# Antibody substitutions against an Afifella DUF1902 protein

The target is a DUF1902 domain-containing protein from an unclassified Afifella, possibly one domain of it: MTESSTHSIEITADWDPEARVWVAVSEDVPGLVVEARSVDTLVAEIEALIPQLLRANGHHSDAPAGIEYHLTAHVRSTLSAAA

The starting antibody Fv: VH: EVQLVQSGAEVKKPGASVKVSCKASGYTSRYYRDYWVRQAPGQGLEWIGEISPKNGKTNFNEKFKSRATLTVDTSTSTAYLELSSLRSEDTAVYYCARGRILRYWGQGTLVTVSS VL: DIQMTQSPSSLSASVGDRVTITCKASQNIGIALAWFQQKPGKAPKGLIYSANKLQSGVPSRFSGSGSGTDFTLTISSLQPEDFATYYCQQFYSSPWTFGQGTKVEIK

Predicted complex (target, then binder):
Amino acid sequence: MTESSTHSIEITADWDPEARVWVAVSEDVPGLVVEARSVDTLVAEIEALIPQLLRANGHHSDAPAGIEYHLTAHVRSTLSAAA
Amino acid sequence: EVQLVQSGAEVKKPGASVKVSCKASGYTSRYYRDYWVRQAPGQGLEWIGEISPKNGKTNFNEKFKSRATLTVDTSTSTAYLELSSLRSEDTAVYYCARGRILRYWGQGTLVTVSS
Amino acid sequence: DIQMTQSPSSLSASVGDRVTITCKASQNIGIALAWFQQKPGKAPKGLIYSANKLQSGVPSRFSGSGSGTDFTLTISSLQPEDFATYYCQQFYSSPWTFGQGTKVEIK
């Protein structure tokens, strides 16, 4: 039961090349999972879900600045050296 | 096509240990956690635990914490579950899965514990 | 541990029927609920995550609803390939737990 929720929420997104979606998850928001084909959609979905999940978990924020989150997205790729 | 391929069936005596491997074929994200779930014959699914390939951190169902070891070998994209001090109630199909929504599943490994 | 209770434990249905399966959590889990399908001799396959989101590649006849403690999986028009056992699973807190399953059989 915390009076403040100004603690930053860490969200990690990874690209799944088989499913061809970004998959975002967080250790800081129980139940947060978002799939989207673009980072723009991913961000929109994350911002819609965070308040809903925090309310479902009984959390309240006293912070006038709102909810802060950090999204880190990973892409790993290999290019062929020569043809 | 992504596939998780597990090691073959095992028959063990009570008190022994078993080590099940789970190797990814094809590409999956190197940041996906590996999850382990088992299913006793005719019964439902039971979560054993998870391991992060990034830093090796684990999270276990407390029921298994004293007997289970999870490891990953990122160079071969292979995860391992070792379960010690086996009992007859550990007889089950053991599954690996990858990704928080459990998108990719191995075919399962039957471990039979009998005296 | 959070107990997940499914109902019914089994049901018989015909191709084309609307099928509804319920899942009740022993405490508030928000929307941290997933649904899986399992056929005999096969690994589970994910259908729904976060209560109502379809996994990629899952047919739109599958839908999920609910939040808090009460959740529903609906198959709007049952197909021959849908005869299987269905599990709900909470991923709100450790240990992750599954319902005991609902077997959907052909009538």
């Amino acid at each position: 039961m915390t009076e403040s929720s100004t603690h930053s929420i860490e969200i990690t997104a990874d690209w799944d090349p088989e499913a061809r979606v970004w998959v975002a998850v967080s250790e800081d928001v129980p139940g947060l999972v978002v799939e989207a084909r673009s980072v723009d959609t991913l961000v929109a979905e994350i911002e819609a879900l965070i308040p809903q999940l925090l309310r479902a978990n009984g959390h309240h924020s006293d912070a006038p600045a709102g909810i802060e989150y950090h999204l880190t997205a990973h892409v790993r790729s290999t290019l062929s050296a020569a043809a | 096509e992504v596939q998780l391929v597990q090691s073959g069936a095992e028959v063990k005596k009570p008190g022994a240990s078993v080590k099940v491997s789970c190797k990814a074929s094809g590409y999956t994200s190197r940041y996906y956690r590996d999850y382990w779930v088992r299913q006793a014959p005719g019964q439902g699914l039971e979560w054993i635990g998870e391991i992060s390939p990034k830093n090796g951190k684990t999270n276990f169902n407390e029921k298994f914490k004293s007997r289970a070891t999870l490891t990953v070998d990122t160079s071969t994209s292979t995860a391992y579950l070792e379960l010690s001090s086996l009992r007859s109630e550990d007889t089950a199909v053991y599954y690996c899965a990858r990704g928080r929504i459990l998108r990719y599943w191995g075919q399962g490994t039957l471990v039979t514990v009998s005296s | 541990d959070i107990q997940m209770t499914q109902s019914p434990s089994s049901l018989s249905a015909s191709v084309g029927d609307r099928v509804t399966i319920t899942c009740k959590a022993s405490q508030n889990i928000g929307i941290a609920l997933a649904w899986f399908q399992q056929k005999p001799g096969k690994a589970p396959k994910g259908l729904i995550y976060s209560a109502n989101k379809l996994q990629s590649g899952v047919p739109s006849r599958f839908s999920g609803s609910g939040s808090g403690t009460d959740f529903t999986l609906t198959i709007s028009s049952l197909q021959p390939e849908d005869f299987a056992t269905y599990y709900c699973q909470q991923f709100y807190s450790s240990p992750w737990t599954f319902g005991q399953g609902t077997k959907v059989e052909i009538k």

The site on the target combines strands bearing acidic Asp14, Asp16 and Glu35 and hydrophobic Val23, Val25 and Val33, loops bearing Glu18, Glu27 and Gly31, and a helix bearing Leu49 and Leu53. Antibody residues are labelled heavy or light and numbered sequentially along each chain. Every structure and binding outcome here is computed, not measured.

## Trial 1

In which direction do heavy Tyr27Arg and light Ile31Val push predicted binding?

Result: Nowhere much; the starting design stays.

In CDR-H1, arginine keeps tyrosine's packing on target Pro17 and also reaches Glu18. Light Val31, like isoleucine, only grazes the helix. The pose shifts, with heavy Arg100 trading target Val25 for a salt bridge to Glu35, so gains and losses may cancel.

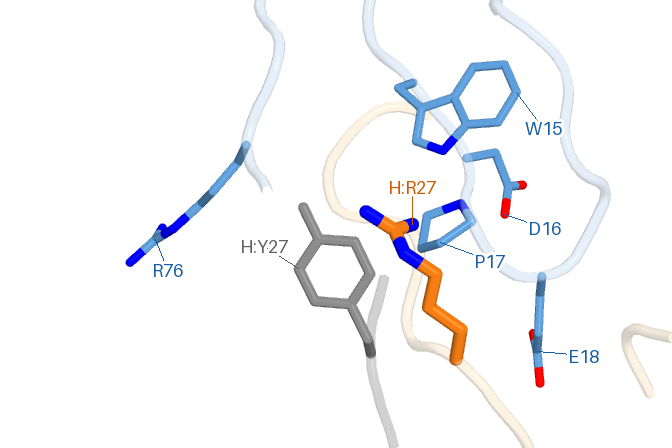
Heavy Tyr27Arg near target Pro17 and Glu18, with the old side chain gray, the new one orange and target residues blue. Each close-up shows one of several predicted models, with close polar atoms joined by dashes; the discussion ignores those that don't recur across predictions.

## Trial 2

Before I order heavy Arg100Lys with light Ile31Arg, are they predicted to hurt binding?

Result: Yes, predicted binding suffers, and both are dropped.

Heavy Arg100, in CDR-H3, lies against target Val25 and pairs with Glu27. Lysine keeps the charge but lacks the flat guanidinium group, while light Arg31 brings charge toward the target's leucines. Either could matter, but the variant has no reliable pose to inspect.

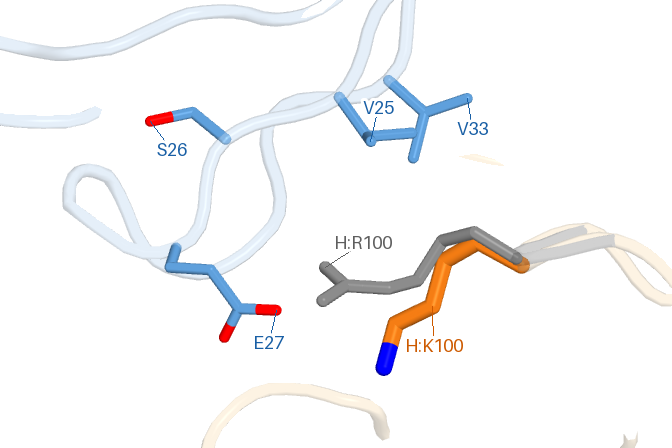
Heavy Arg100Lys, laid onto the earlier pose, near target Val25 and Glu27.

## Trial 3

How does modelled binding shift, if at all, with heavy Tyr31His, heavy Arg103Lys and light Tyr49Glu?

Result: It shifts downward, and none is kept.

No dependable pose emerges. Originally, heavy Tyr31 rests on target Asp14 and His74, heavy Arg103 pairs with Asp16 and Glu35, and light framework Tyr49 covers Val33 and Glu35. Placing glutamate beside Glu35 plausibly adds repulsion.

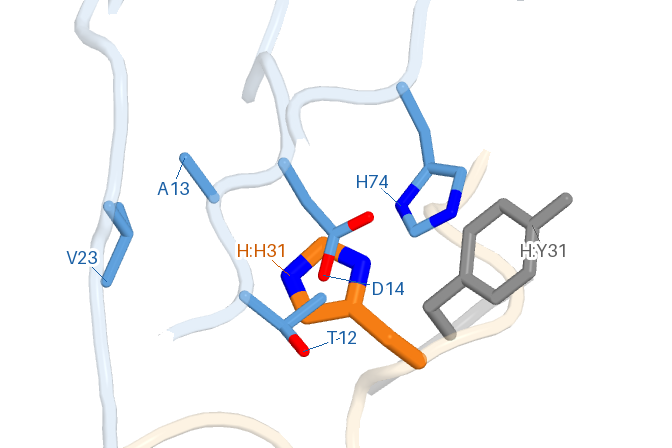
Heavy Tyr31His, laid onto the earlier pose, near target Asp14 and His74.

## Trial 4

Which way do heavy Tyr27Lys and heavy Ser29Ala move predicted binding?

Result: Downward; the starting design stays.

CDR-H1 gives up the ring against target Pro17 and a hydroxyl near Asp14 and Trp15. With the pose uncertain, and arginine tolerated at heavy 27 earlier, losing the ring is not a sufficient explanation.

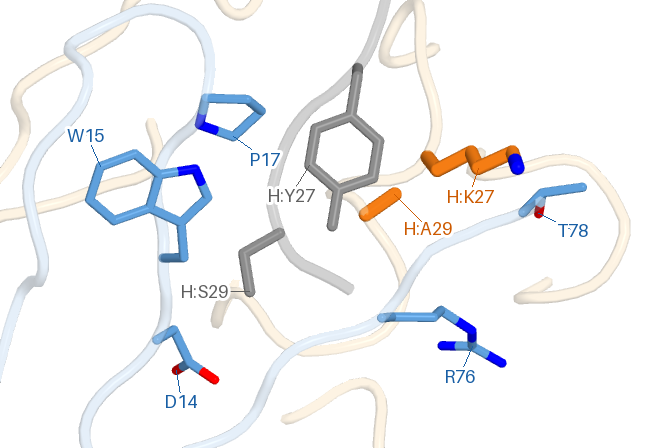
Heavy Tyr27Lys and Ser29Ala, laid onto the earlier pose, near target Asp14, Trp15 and Pro17.

## Trial 5

Before I order heavy Arg33Lys with light Gln55Leu, are they expected to hurt binding?

Result: No, they are predicted to help, and both enter the best design so far.

Heavy Lys33 keeps arginine's salt bridge with target Glu27. Light 55, in CDR-L2, makes no stable target contact as either residue. These contacts do not explain the gain.

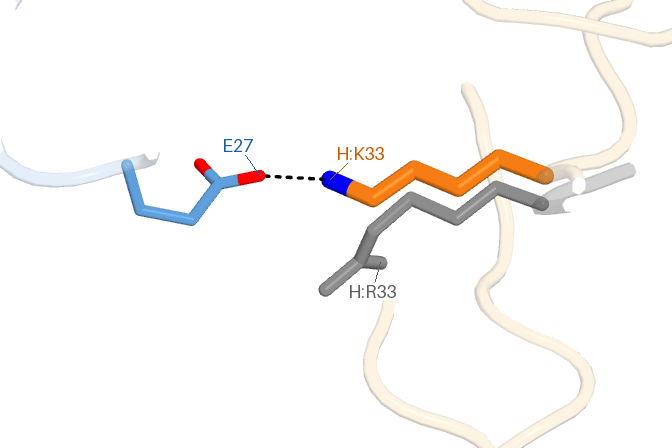
Heavy Arg33Lys beside target Glu27.

## Trial 6

How does computed binding shift with heavy Lys33Tyr, heavy Arg100Trp and light Tyr49His?

Result: It falls sharply, and all are discarded.

Two positive charges disappear from an acidic interface, including the partner of target Glu27. Tryptophan may crowd Val25 and Val33, and histidine may not reach the Glu35 backbone that light Tyr49 hydrogen-bonds. No trustworthy pose is available to check these ideas.

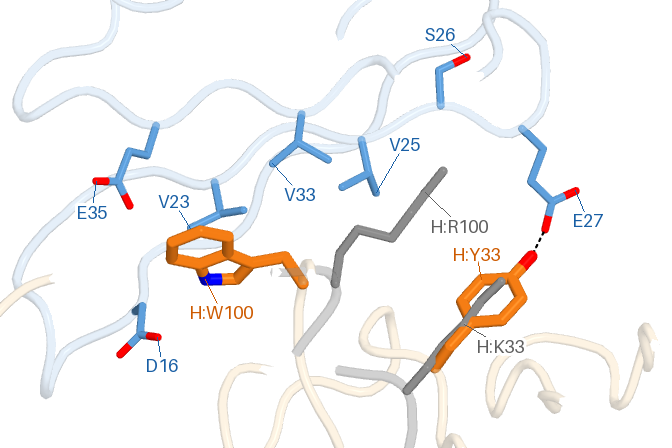
Heavy Arg100Trp and Lys33Tyr near target Val25, Glu27 and Val33.

## Trial 7

In which direction do heavy Tyr27Ile and heavy Tyr104Ile push predicted binding?

Result: Downward; neither is kept.

Heavy Ile27 only brushes target Pro17 and loses tyrosine's hydrogen bond to the Arg76 backbone. Heavy Ile104, in CDR-H3, loses both the hydrogen bond to Asp16 and the packing on Asp16 and Glu18. These shorter, nonpolar side chains probably leave both patches unsatisfied.

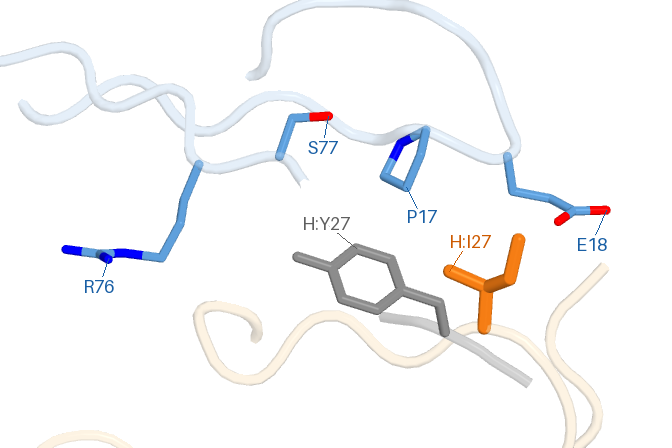
Heavy Tyr27Ile near target Pro17 and Arg76.

## Trial 8

Before I order heavy Tyr31His with light Tyr92Leu, are they predicted to hurt binding?

Result: No, they are essentially neutral, and the best design so far stands.

Heavy His31 gives up target His74 but hydrogen-bonds to Asp14. In CDR-L3, Leu92 still packs on Ala56 and Asn57, without tyrosine's hydrogen bonds or its contact with Pro30. Those bonds may be dispensable, or offset by the new one.

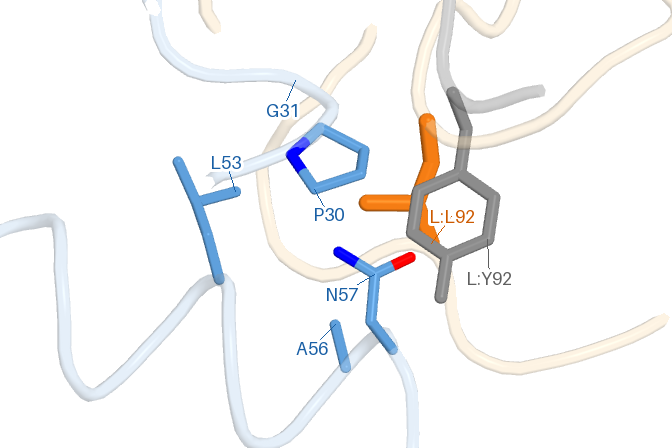
Light Tyr92Leu near target Pro30, Ala56 and Asn57.

## Trial 9

How does modelled binding shift with heavy Tyr31Arg and light Gly30Ser?

Result: It rises sharply, and both are carried forward.

Heavy Arg31 preserves the packing on target Asp14 and His74 and adds a salt bridge to Asp14. In CDR-L1, Ser30 packs on Leu53, where glycine only skimmed Ala56. Better charge pairing and closer helix contact may both contribute, although light Tyr92 stops packing on Asn57.

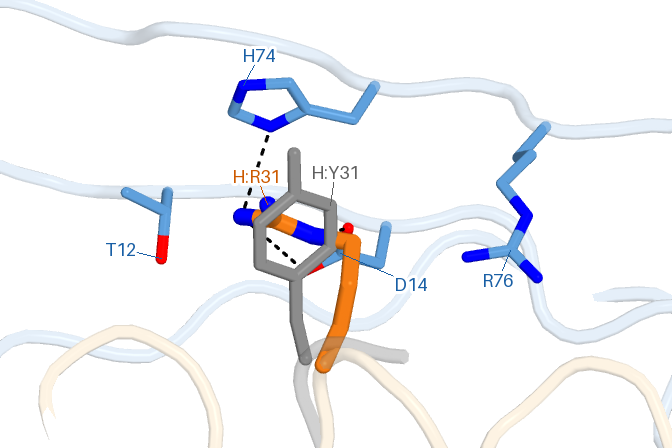
Heavy Tyr31Arg near target Asp14 and His74.

## Trial 10

Which way do heavy Tyr27Phe and light Ser50Pro move predicted binding?

Result: Steeply downward; both are dropped.

Heavy Phe27 loses target Pro17, which heavy Thr28 now touches. In CDR-L2, proline removes serine's hydrogen bond to the Val33 backbone and merely grazes Leu49. Losing that anchor on the strand is a plausible cause, though not an isolated one.

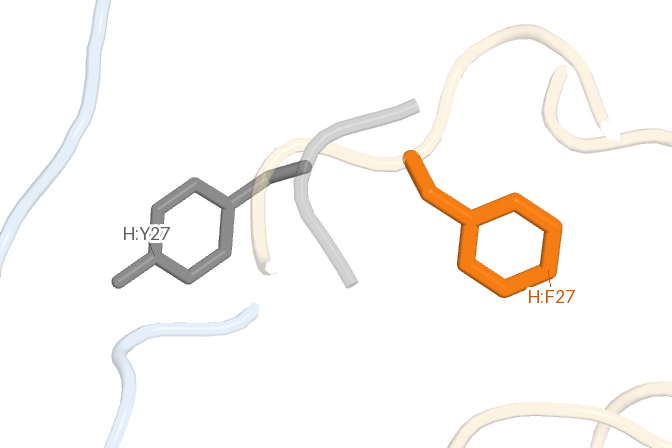
Heavy Tyr27Phe, with the old binder laid onto the new pose and no target residue close enough to draw.

## Trial 11

Before I order heavy Tyr32Trp, heavy Asp34Trp and light Tyr92Met, are they expected to hurt binding?

Result: No, predicted binding is about the same, and none is adopted.

Heavy Trp32 trades a hydrogen bond to target Asp16 for packing across Asp14 and Asp16. Heavy 34 makes no lasting target contact before or after, and light Met92 keeps Pro30 but loses Ala56. These positions appear forgiving.

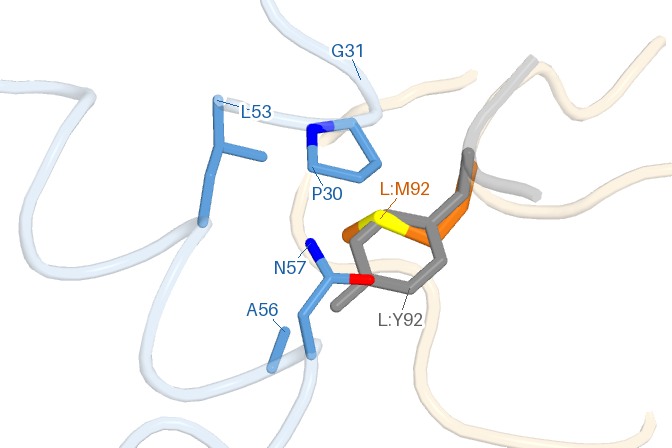
Light Tyr92Met near target Pro30 and Ala56.

## Trial 12

How does computed binding shift with heavy Ile101Leu, light Ile31Val and light Phe91Thr?

Result: It shifts upward, and all three join the best design so far.

In CDR-H3, Leu101 extends isoleucine's contact with target Val33 to Val23 and Glu35. The smaller light Val31 and Thr91 give up packing on Leu49 and on Gly31 and Val33, respectively. Meanwhile heavy Arg100 hydrogen-bonds to the Gly31 backbone, light Tyr49 reaches Val34, and the light Ser56 backbone bonds to Glu35. Together, the substitutions may seat the antibody better on the strands.

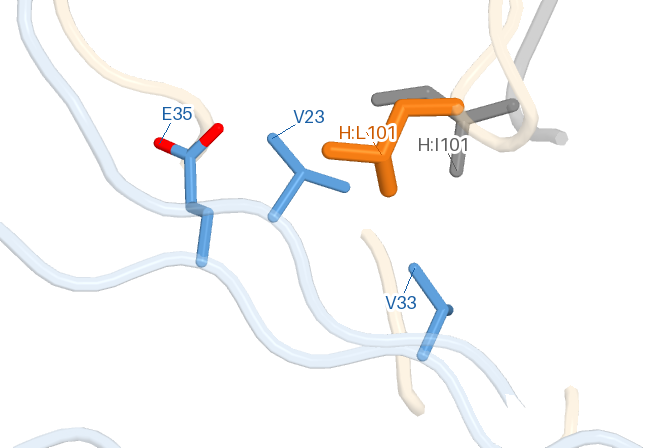
Heavy Ile101Leu near target Val23, Val33 and Glu35.

## Trial 13

In which direction do heavy Tyr32Phe and light Ser56Gln push predicted binding?

Result: It stays put, and neither is kept.

Heavy Phe32 loses the hydrogen bond to target Asp16 but packs on Asp14 and Asp16, again suggesting that the hydroxyl is optional. Light Gln56 adds contact with Val21 and keeps the bond to Glu35, which uses its backbone. Heavy Leu101 loses Val23.

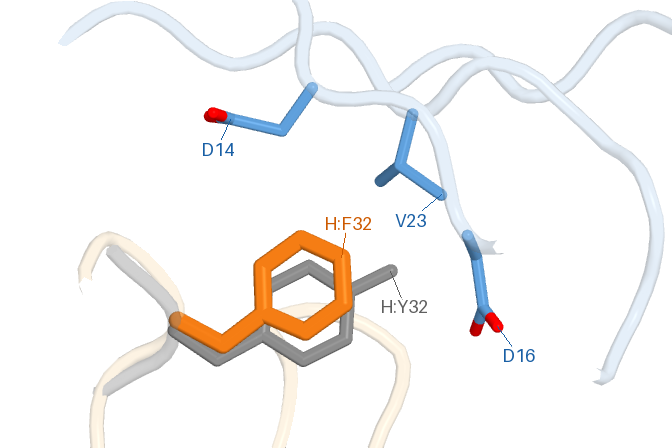
Heavy Tyr32Phe near target Asp14 and Asp16.

## Trial 14

Before I order heavy Arg100Glu, light Ser50Glu and light Ser56Met, are they predicted to hurt binding?

Result: Yes, badly, and all are discarded.

Glutamates replace the residues that hydrogen-bond to the backbone of target Gly31 and Val33, while methionine could in principle keep the light 56 backbone bond. Repulsion from the acidic site is a likely factor, but the pose is unresolved.

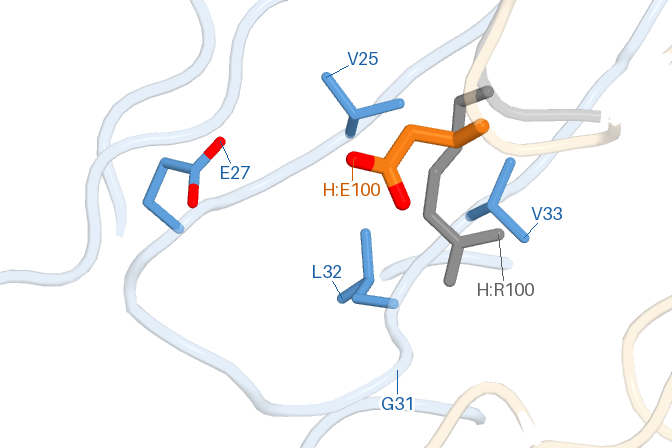
Heavy Arg100Glu, laid onto the earlier pose, near target Glu27, Gly31 and Val33.

## Trial 15

How does modelled binding shift with heavy Ser29Thr, Tyr32Ile and Tyr104Arg?

Result: It barely shifts, so the best design so far stands.

Heavy Thr29 loses serine's hydrogen bond to target Asp14, and heavy Ile32 leaves Asp16 to pack on Asp14. Heavy Arg104 replaces tyrosine's hydrogen bond and packing with salt bridges to Asp16 and Glu18, which may compensate.

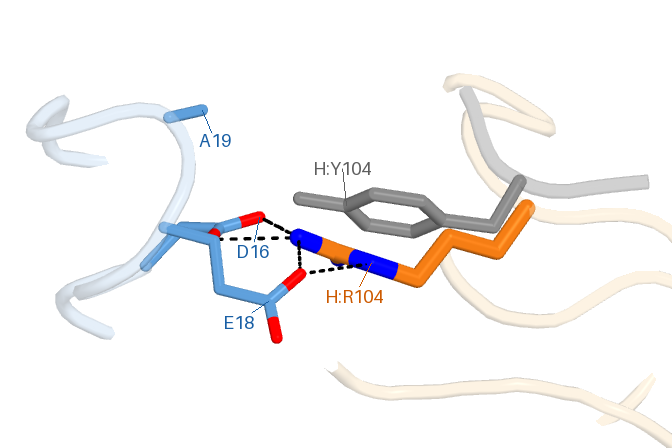
Heavy Tyr104Arg near target Asp16 and Glu18.

## Trial 16

Which way do heavy Arg31Lys, heavy Leu101Tyr and light Leu55Ile move predicted binding?

Result: Far downward; none is kept.

The complex cannot be placed with confidence. Lysine may not reproduce arginine's fit on target Asp14 and His74, and tyrosine may be too bulky against Val23 and Val33. Light Leu55 had only fleeting contact with Glu35.

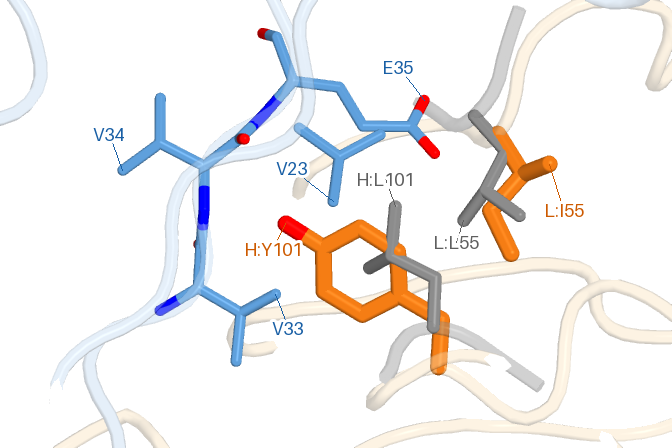
Heavy Leu101Tyr and light Leu55Ile near target Val23, Val33 and Glu35.

## Trial 17

Before I order heavy Arg100Ile with heavy Tyr104Phe, are they expected to hurt binding?

Result: Yes, predicted binding suffers greatly, and both are dropped.

Heavy Ile100 packs on target Val23 and Val25 but loses Val33 and the Gly31 backbone bond. Heavy Phe104 cannot hydrogen-bond to Asp16 and scarcely reaches it or Glu18. Hydrophobic packing seems a poor replacement for these polar contacts.

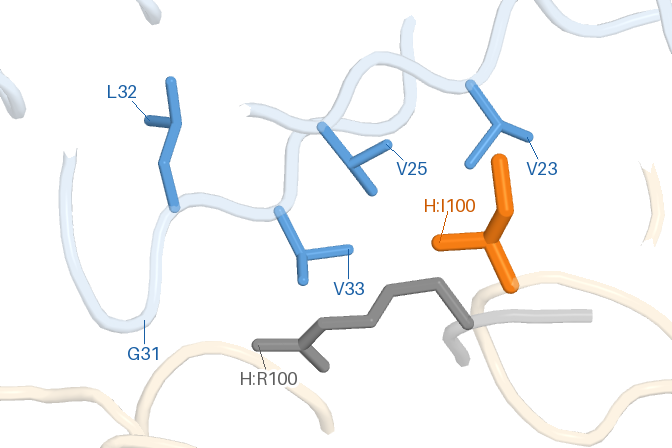
Heavy Arg100Ile near target Val23, Val25, Gly31 and Val33.

## What this target wants

The overall best design comes from trial 12, with a confidently modelled interface and far better predicted binding than the start. It carries heavy Tyr31Arg, Arg33Lys and Ile101Leu, and light Gly30Ser, Ile31Val, Gln55Leu and Phe91Thr.

Its sequence: VH: EVQLVQSGAEVKKPGASVKVSCKASGYTSRRYKDYWVRQAPGQGLEWIGEISPKNGKTNFNEKFKSRATLTVDTSTSTAYLELSSLRSEDTAVYYCARGRLLRYWGQGTLVTVSS VL: DIQMTQSPSSLSASVGDRVTITCKASQNISVALAWFQQKPGKAPKGLIYSANKLLSGVPSRFSGSGSGTDFTLTISSLQPEDFATYYCQQTYSSPWTFGQGTKVEIK

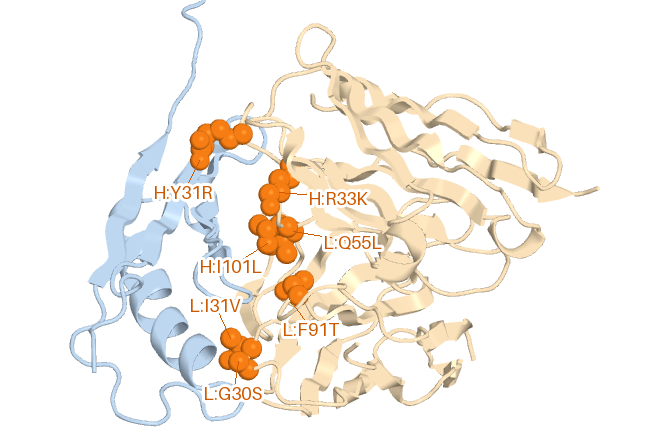
The final complex, with the target pale blue, the binder pale orange and side chains that differ from the start as orange spheres.

Substitutions always came in groups, so preferences at single positions are inferences. The predictions favor positive heavy-chain residues facing the target's acids: Arg31 at Asp14, Lys33 at Glu27 and Arg103 at Glu35. At heavy 104 they favor a hydrogen-bond donor for Asp16, either tyrosine or arginine.

Over the target's valines, they favor heavy Leu101 and Arg100; every variant replacing that arginine fares worse. Light Tyr49 and Ser50 hold the strand backbone, light Ser30 meets the helix, and heavy Tyr27 covers Pro17. Heavy 32 and light 92 tolerate several hydrophobic side chains.

The predictions argue against adding acids at this interface, putting bulky rings at heavy 100 or 101, and stripping hydrogen-bonding groups from heavy 100, heavy 104 or light 50.